# Designing a nanobody against yeast YDL144C

The target is the uncharacterized protein YDL144C from Saccharomyces cerevisiae.

Target sequence: MSRILVIGAGGVGVITALSLWLKKESDVSLVVRSDYDRVLKHGYTIESCDYGRLEGWRPHHIYSSVEDAASAADNQGYNYIVVTTKNIIDGPVNSRVSNIIRPVLEKNKELHGPQLTTHILLVQNGIDIEKEIWAEFPREQYRYTVLSGIQLIGSTKIGSGHISQVGQDHLSCGAFDPQDAAAIQAANDFVRMYSNEGQNFVEFDPRVRYSRWKKLLYNAAINTSTALVGLDVPRCLEFGVNKKSTEIEVFHPAMREIIAIAASEGIIIEEEFITMFTEITRKKVFKPSMCVDCEKGQLMELEVILGNPIRIAKRNGVATPTLSILYNLLVLVQAKLKERKGLLKFDEKTATLVDE

Starting nanobody, numbered sequentially along the chain: EVQLVESGGGLVKPGGSLRLSCAASGRPFSSYAAAWFRQAPGKEREFVSAISSGGSTTYADSVKGRFTISRDNAKNSLYLQMNSLRAEDTAVYYCAAKYSPTYHWGQYDYWGQGTLVTVSS

The two are predicted to dock like this:
Amino acid sequence: MSRILVIGAGGVGVITALSLWLKKESDVSLVVRSDYDRVLKHGYTIESCDYGRLEGWRPHHIYSSVEDAASAADNQGYNYIVVTTKNIIDGPVNSRVSNIIRPVLEKNKELHGPQLTTHILLVQNGIDIEKEIWAEFPREQYRYTVLSGIQLIGSTKIGSGHISQVGQDHLSCGAFDPQDAAAIQAANDFVRMYSNEGQNFVEFDPRVRYSRWKKLLYNAAINTSTALVGLDVPRCLEFGVNKKSTEIEVFHPAMREIIAIAASEGIIIEEEFITMFTEITRKKVFKPSMCVDCEKGQLMELEVILGNPIRIAKRNGVATPTLSILYNLLVLVQAKLKERKGLLKFDEKTATLVDE
Amino acid sequence: EVQLVESGGGLVKPGGSLRLSCAASGRPFSSYAAAWFRQAPGKEREFVSAISSGGSTTYADSVKGRFTISRDNAKNSLYLQMNSLRAEDTAVYYCAAKYSPTYHWGQYDYWGQGTLVTVSS
Repeated sequence: MSRILVIGAGGVGVITALSLWLKKESDVSLVVRSDYDRVLKHGYTIESCDYGRLEGWRPHHIYSSVEDAASAADNQGYNYIVVTTKNIIDGPVNSRVSNIIRPVLEKNKELHGPQLTTHILLVQNGIDIEKEIWAEFPREQYRYTVLSGIQLIGSTKIGSGHISQVGQDHLSCGAFDPQDAAAIQAANDFVRMYSNEGQNFVEFDPRVRYSRWKKLLYNAAINTSTALVGLDVPRCLEFGVNKKSTEIEVFHPAMREIIAIAASEGIIIEEEFITMFTEITRKKVFKPSMCVDCEKGQLMELEVILGNPIRIAKRNGVATPTLSILYNLLVLVQAKLKERKGLLKFDEKTATLVDE
Repeated sequence: EVQLVESGGGLVKPGGSLRLSCAASGRPFSSYAAAWFRQAPGKEREFVSAISSGGSTTYADSVKGRFTISRDNAKNSLYLQMNSLRAEDTAVYYCAAKYSPTYHWGQYDYWGQGTLVTVSS
């Protein structure tokens, strides 16, 4: 029986925990921060297009923090750590994925030494998100694998302890290192444990890096542009000069730059995907997740979606004029969000940033 | 393991053409994605073009329309046809290959020694 810790109790994290719980093959724990007391007393109310309506639902265990989950007296070590939080690498230090998961990795090592391999599943956007894990946890000191989860789901926390899922759950899960047999087995096992036949769609992804770079065409061109201007996709397309300038002069050039960066890393994405991703939400009055995060005053996944590919481009000699403009403007939007959250302070008397 | 050797570099006048070749040995080239990079004196290495094992191609904006990448798997060879050459194209050109079925993270696994292209009047 696999012991699974799900970190992040937003729409994605709660539905992930529910799907694993329904399968009855896993011992499911969920870290619930702000809603902990409400969920402890009353459970979740879930309205799911896949799984139906549930009232008073809880996974097998809930915790108010990762530290509490790791230090629980009955903790026998977690086989899987599923990270569903936003990856804000330019945010507070305690929001870094390596810092979030460290208490569990240390506890697993304390309890089992080398006999428990910890499977870390990153259900987060962006590229190079696994590199922090490898840098912070040397393989000679820690036994783990790193897995990729690409989840396409319309699931939202609509109130304290209330989750609404309106889009079918679609998960692709694979190993970041395609030569790591243990990681490949763990990804296939997770696909089996997550699958609720006829209620969701989950598949093994044999080419994780290709899949993440391909999705980045949408994220780096469309998520970023909509977040910058606060518009849904159809409005971005219709409001363009002659109803064409947004796709021709912003979306397509940004996507072409991503394709060139991926190719400079040996990942070759067909140019036909530029058209596919431009059209997929043209008729859907829908704001992508980065736009929604920005409108809610939340920090954006800016570095893993734009910063990381631009750094790769600089290293490999790939020109990124469109991505660089988008990135630099969004850096200012991110700074504005940080200022509103008290994470950045500007001294108006000196017109300079206040050091901490 | 794959070994890569470039050839076809030389001196050419602006507006001219040159064809680079890269011979691969050791393992069947058909399983590899392949690319050309270049490095001008005093500058960082930059991406030029890539071709998948299945034949899909990608080009840097600076060379699109002027350069054509191709491969001949029967001959274990990669080619770069360079037309309308400019002084800015002067560089050492490198052939690179990556084993496609594993999709390793990071950069190309195998590199040649390079061939010099000089575009000068």

Structures and mutation effects alike are computed from a model of the interface, not measured.

## A33->Q and S56->F

Q: The starting nanobody, our first reference, has no reliably modelled position on the target. What do A33->Q in CDR1 and S56->F in CDR2 do?

A: Predicted binding stays equally poor. The candidate also lacks a dependable placement, so the reference stands.

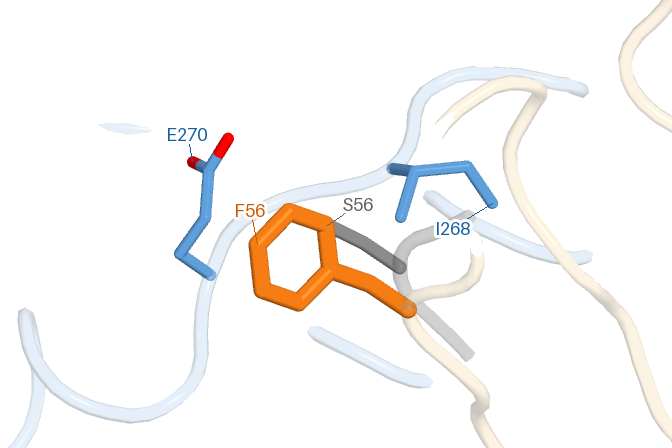
Binder S56->F near target I268 and E270, with the old side chain gray, the new one orange and target residues blue. The close-ups each come from a single predicted structure, whose polar contacts are dashed; the text follows the consensus of the predictions, so the two can differ.

## P101->L and W105->Y

Q: With no trustworthy contacts to go on, what follows from P101->L and W105->Y in CDR3?

A: Predicted affinity is just as poor, and the placement remains uncertain. Neither mutation is kept.

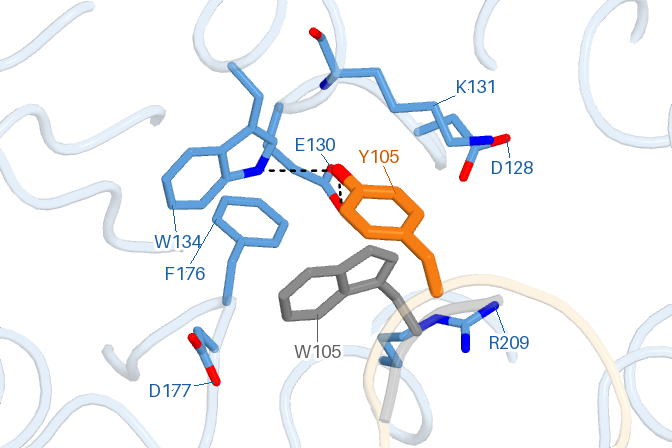
Binder W105->Y near target E130, K131 and W134.

## S56->R, T58->V and P101->L

Q: Still without established contacts, how does the nanobody respond to S56->R and T58->V in CDR2, plus P101->L?

A: Predicted affinity is higher, and this becomes the reference. Binder R56 lies against target E270 and forms a salt bridge with E272. Binder V58 nestles against target I259, A260, A263 and I268, while L101 only grazes target P178. Matching charge and hydrophobicity in CDR2 probably helps, though no mutation is isolated.

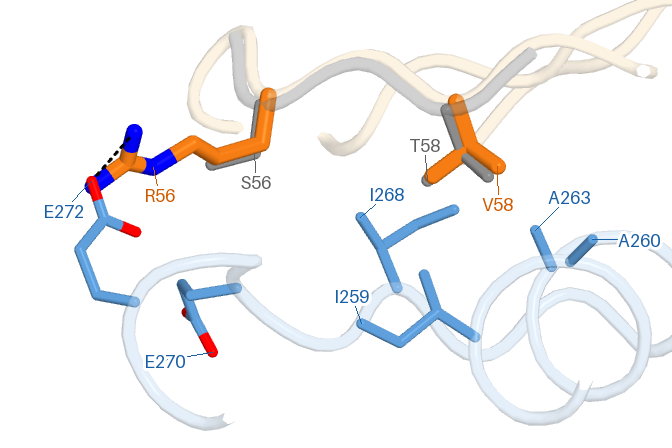
Binder T58->V and S56->R with target I259, A263, I268, E270 and E272.

## R56->S, V58->T and Q107->E

Q: Binder R56 and V58 meet those acidic and hydrophobic patches, and Q107 hydrogen-bonds to target N316. What comes of R56->S, V58->T and Q107->E?

A: The set is predicted to diminish binding and is dropped. The nanobody loses its reliable placement, consistent with a role for the CDR2 pair, although E107 may contribute.

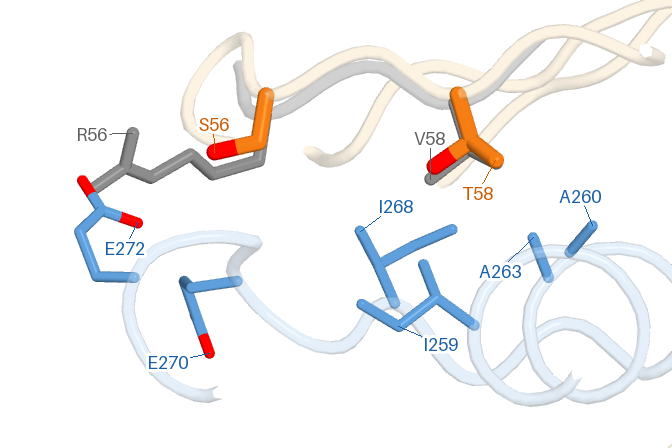
Binder V58->T and R56->S with target I259, A263, I268, E270 and E272.

## P28->T, D61->E and Y108->W

Q: Binder P28 in CDR1 and framework D61 lack stable contacts. Y108 in CDR3 rests on target S264 to G266 and hydrogen-bonds to the backbone of A263 and G266. What about P28->T, D61->E and Y108->W?

A: Predicted affinity is lower, so the reference stays. The modelled complex is too uncertain to show why.

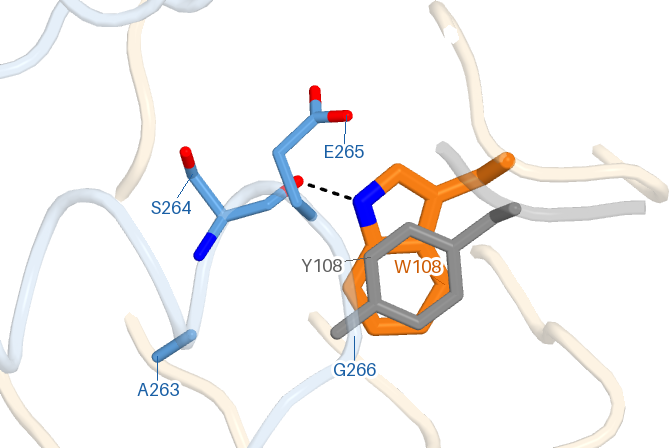
Binder Y108->W beside target A263 to G266.

## A33->V

Q: Binder A33 just brushes target G266. What does A33->V do alone?

A: It is predicted to boost binding greatly and is carried forward. V33 sits against target G266 and I268. Its branched hydrophobic side chain probably fills space that alanine leaves open.

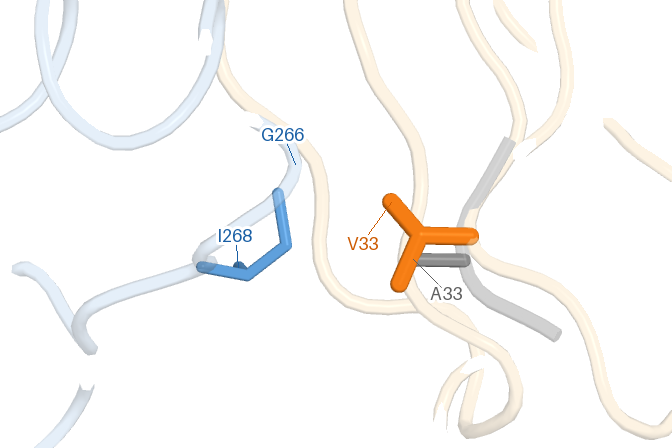
Binder A33->V beside target G266 and I268.

## V33->A, S52->N and V58->T

Q: Binder V33, S52 in CDR2 and V58 all touch target I268. How do V33->A, S52->N and V58->T fare?

A: Predicted affinity is far lower, and the candidate is discarded. No reliable placement survives. Weaker hydrophobic contact around target I268 is a likely cause, though the effect of N52 cannot be separated.

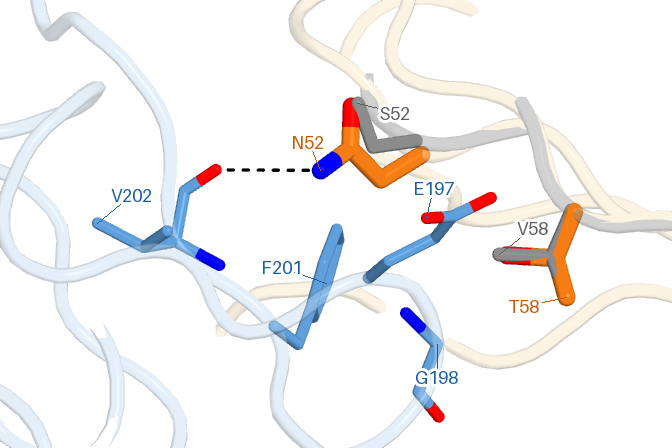
Binder V58->T and S52->N, with the old binder laid onto the new pose, near target E197, G198, F201 and V202.

## R27->F, L101->K and H104->R

Q: Binder R27 in CDR1 and L101 have no consistent partners, while the backbone of H104 in CDR3 hydrogen-bonds to target R209. What happens with R27->F, L101->K and H104->R?

A: Predicted affinity is far higher, and all three enter the reference. F27 and K101 make no stable contact, and R104 only skims target Q179 and R209. The contacts do not explain the gain.

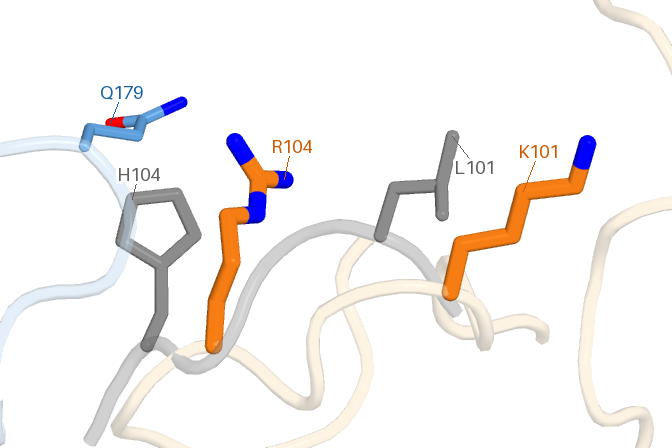
Binder H104->R and L101->K with target Q179.

## G106->Y

Q: Binder G106 in CDR3 lightly touches target R209 and E265. What is the effect of G106->Y?

A: Tyrosine is predicted to diminish binding, so glycine stays. Y106 finds no lasting partner, although binder Y103 gains contact with target R209, and R104 with target Q179. The bulky ring may shift the loop without finding a place of its own.

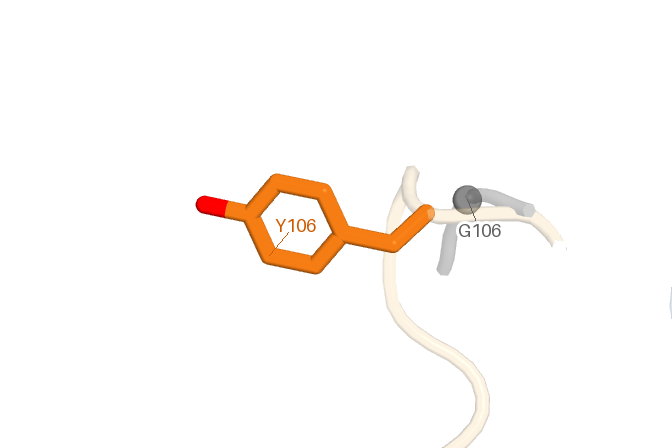
Binder G106->Y, with no target residue close enough to draw.

## S31->D and Q107->A

Q: Binder S31 in CDR1 has no regular contact, and Q107 hydrogen-bonds to target N316. What do S31->D and Q107->A change?

A: Predicted affinity is about the same, and the reference is retained. A107 grazes target E265, while binder Y103 and R104 gain contacts with target R209 and D177, respectively. The glutamine's hydrogen bond seems dispensable or compensated for.

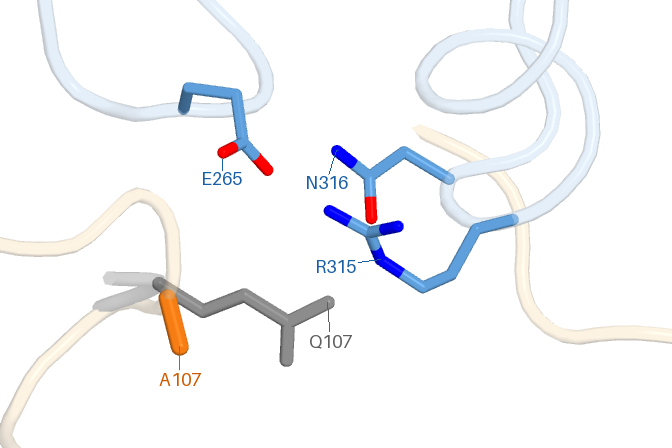
Binder Q107->A near target E265, R315 and N316.

## P28->T and G106->H

Q: Binder P28 lacks a stable partner, and G106 skims target R209 and E265. How does P28->T combine with G106->H?

A: Predicted affinity is lower, and neither is adopted. H106 touches target K131 and hydrogen-bonds to R209. Despite other gains, binder R56 loses its salt bridge to target E272, and framework F37 loses target S264. Those losses may outweigh the new contacts.

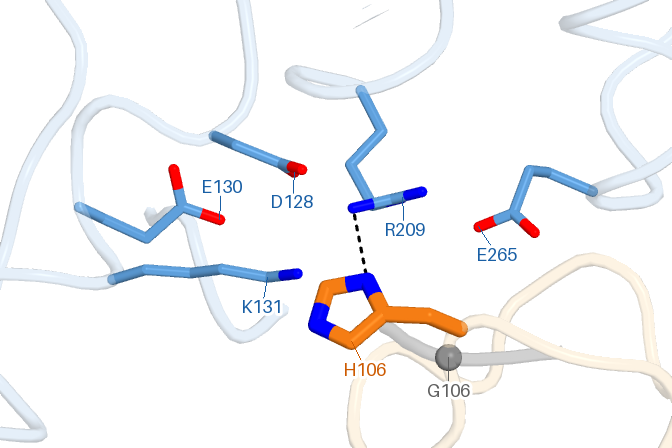
Binder G106->H near target K131, R209 and E265.

## K98->R, G106->H and Y108->W

Q: In CDR3, K98 touches target E265 and G266 near the like-charged R209, G106 grazes target R209 and E265, and Y108 covers target S264 to G266. What results from K98->R, G106->H and Y108->W?

A: Together they are predicted to diminish binding sharply, leaving the reference in place. H106 hydrogen-bonds to target D128, E265 and R315, and R98 and W108 to the target backbone. However, R98 remains near target R209, and binder R56 loses its salt bridge to target E272 and approaches R207. Charge repulsion could be responsible.

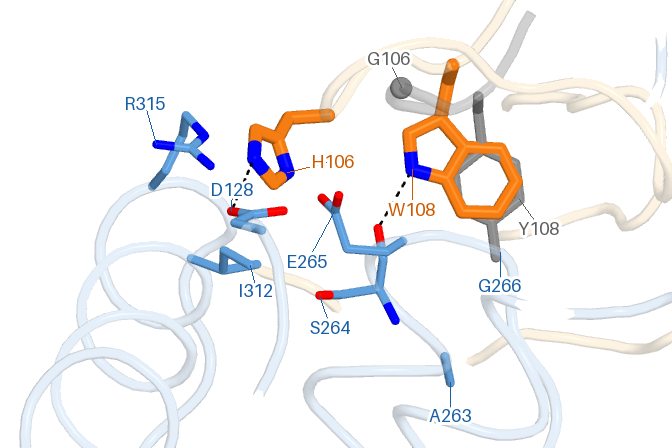
Binder Y108->W and G106->H with target D128, S264, E265 and R315.

## G54->E, Y99->N and Y108->W

Q: Binder G54 in CDR2 and Y99 in CDR3 lack persistent contacts, while Y108 hydrogen-bonds to the backbone of target A263. What about G54->E, Y99->N and Y108->W?

A: This candidate has higher predicted affinity and becomes the reference. W108 still covers target S264 to G266, now bonding to the S264 backbone, while E54 and N99 find no partners. Binder Y103 gains a hydrogen bond to target E130, and K98 to the backbone of target E265. Tryptophan also appeared in losing candidates, so it cannot take the credit alone.

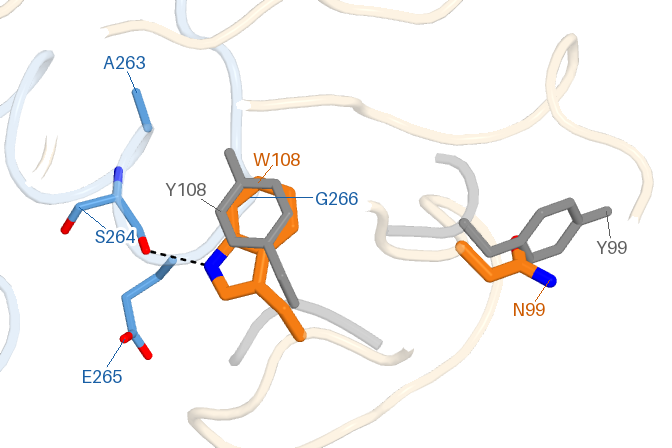
Binder Y108->W and Y99->N with target A263 to G266.

## P28->T and A60->V

Q: Neither P28 nor framework A60 consistently touches the target. What do P28->T and A60->V do?

A: Predicted binding is essentially unchanged, and neither is kept. Both positions remain without stable contacts, which probably explains the tolerance, although binder T102 gains a backbone hydrogen bond to target R209.

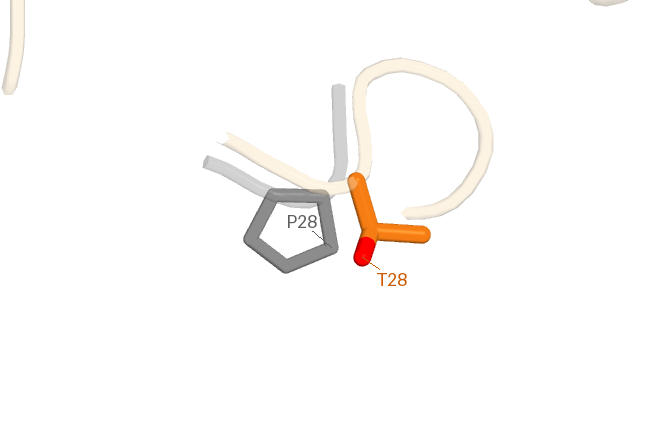
Binder P28->T, with no target residue near enough to show.

## G106->H

Q: In the current reference, G106 just brushes target E265. What does G106->H do by itself?

A: Predicted affinity is slightly higher, and histidine is carried forward. H106 hydrogen-bonds to target D128, K131, E265 and R315 and leans on I312. Unlike the earlier histidine candidates, this one preserves the salt bridge from binder R56 to target E272, suggesting that the benefit depends on the surrounding sequence.

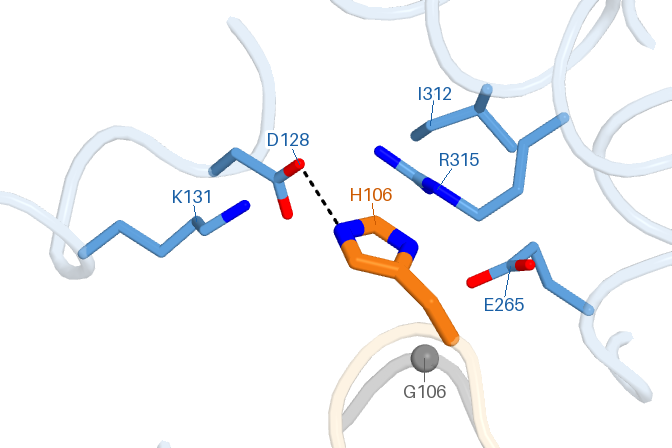
Binder G106->H among target D128, K131, E265, I312 and R315.

## V33->Q, Y103->I and H106->N

Q: Binder V33 touches target G266 and I268, and H106 holds its polar network. Binder Y103 hydrogen-bonds to target E130 and W134 and lies along F176 to P178 and R209. How do V33->Q, Y103->I and H106->N fare?

A: Predicted affinity is much lower, so the reference stands. Q33 bonds to the backbone of target G266 and I268, but I103 touches only target Q179, and N106 has no stable partner. Losing the CDR3 ring contacts is a plausible cause, though all three changed together.

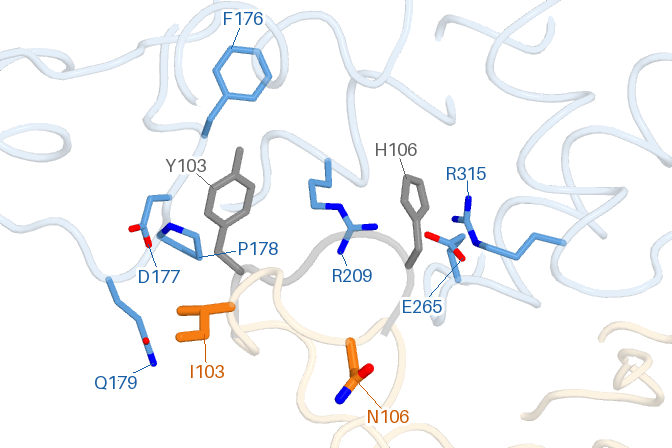
Binder Y103->I and H106->N with target F176 to Q179, R209, E265 and R315.

## R56->A, K98->N and Y103->R

Q: Binder R56 pairs with target E270 and E272, K98 bonds to the backbone of target E265, and Y103 bonds to target E130 and W134. What follows from R56->A, K98->N and Y103->R?

A: The combination is predicted to diminish binding and is set aside. A56 and N98 make only glancing contacts. R103 forms a salt bridge with target E265 but sits near the positive R209, while binder R104 pairs with target D177. These new pairs apparently cannot replace what is lost.

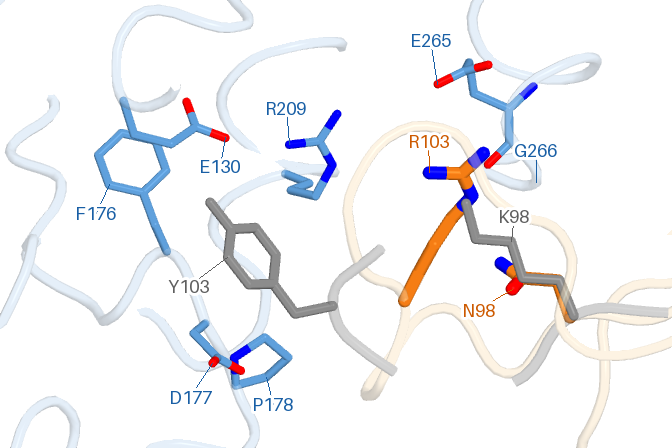
Binder Y103->R and K98->N with target E130, D177, R209 and E265.

## What the predictions favor

The best design is the candidate made by G106->H alone, with far higher predicted affinity than the start and a confidently modelled interface. It carries R27->F, A33->V, G54->E, S56->R, T58->V, Y99->N, P101->K, H104->R, G106->H and Y108->W.

Final sequence: EVQLVESGGGLVKPGGSLRLSCAASGFPFSSYVAAWFRQAPGKEREFVSAISSEGRTVYADSVKGRFTISRDNAKNSLYLQMNSLRAEDTAVYYCAAKNSKTYRWHQWDYWGQGTLVTVSS

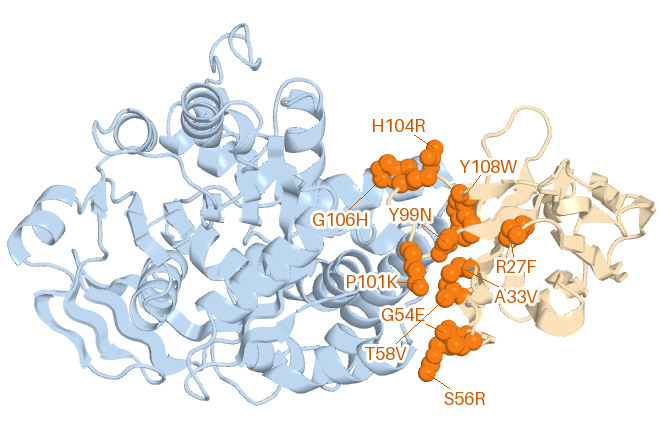
The whole final complex, with the target pale blue, the binder pale orange and side chains that differ from the start as orange spheres.

The predictions favor compact hydrophobic side chains at binder positions 33 and 58, around target I268, with the clearest evidence for V33. They also favor a positive residue at 56, facing target E270 and E272.

In CDR3, they favor rings that can hydrogen-bond: Y103 and W105 against target E130 and W134, and tryptophan or tyrosine at 108 over target S264 to G266. Histidine at 106 offers a small, context-dependent predicted gain. Binder framework F37 and F47 add aromatic contact around target S264.

The predictions argue against tyrosine at 106 and, less directly, against shrinking the valines or making them polar, replacing Y103, or crowding positive charges near target R207 and R209. Extra hydrogen bonds appear to be a poor trade when they cost binder R56 its salt bridge to target E272.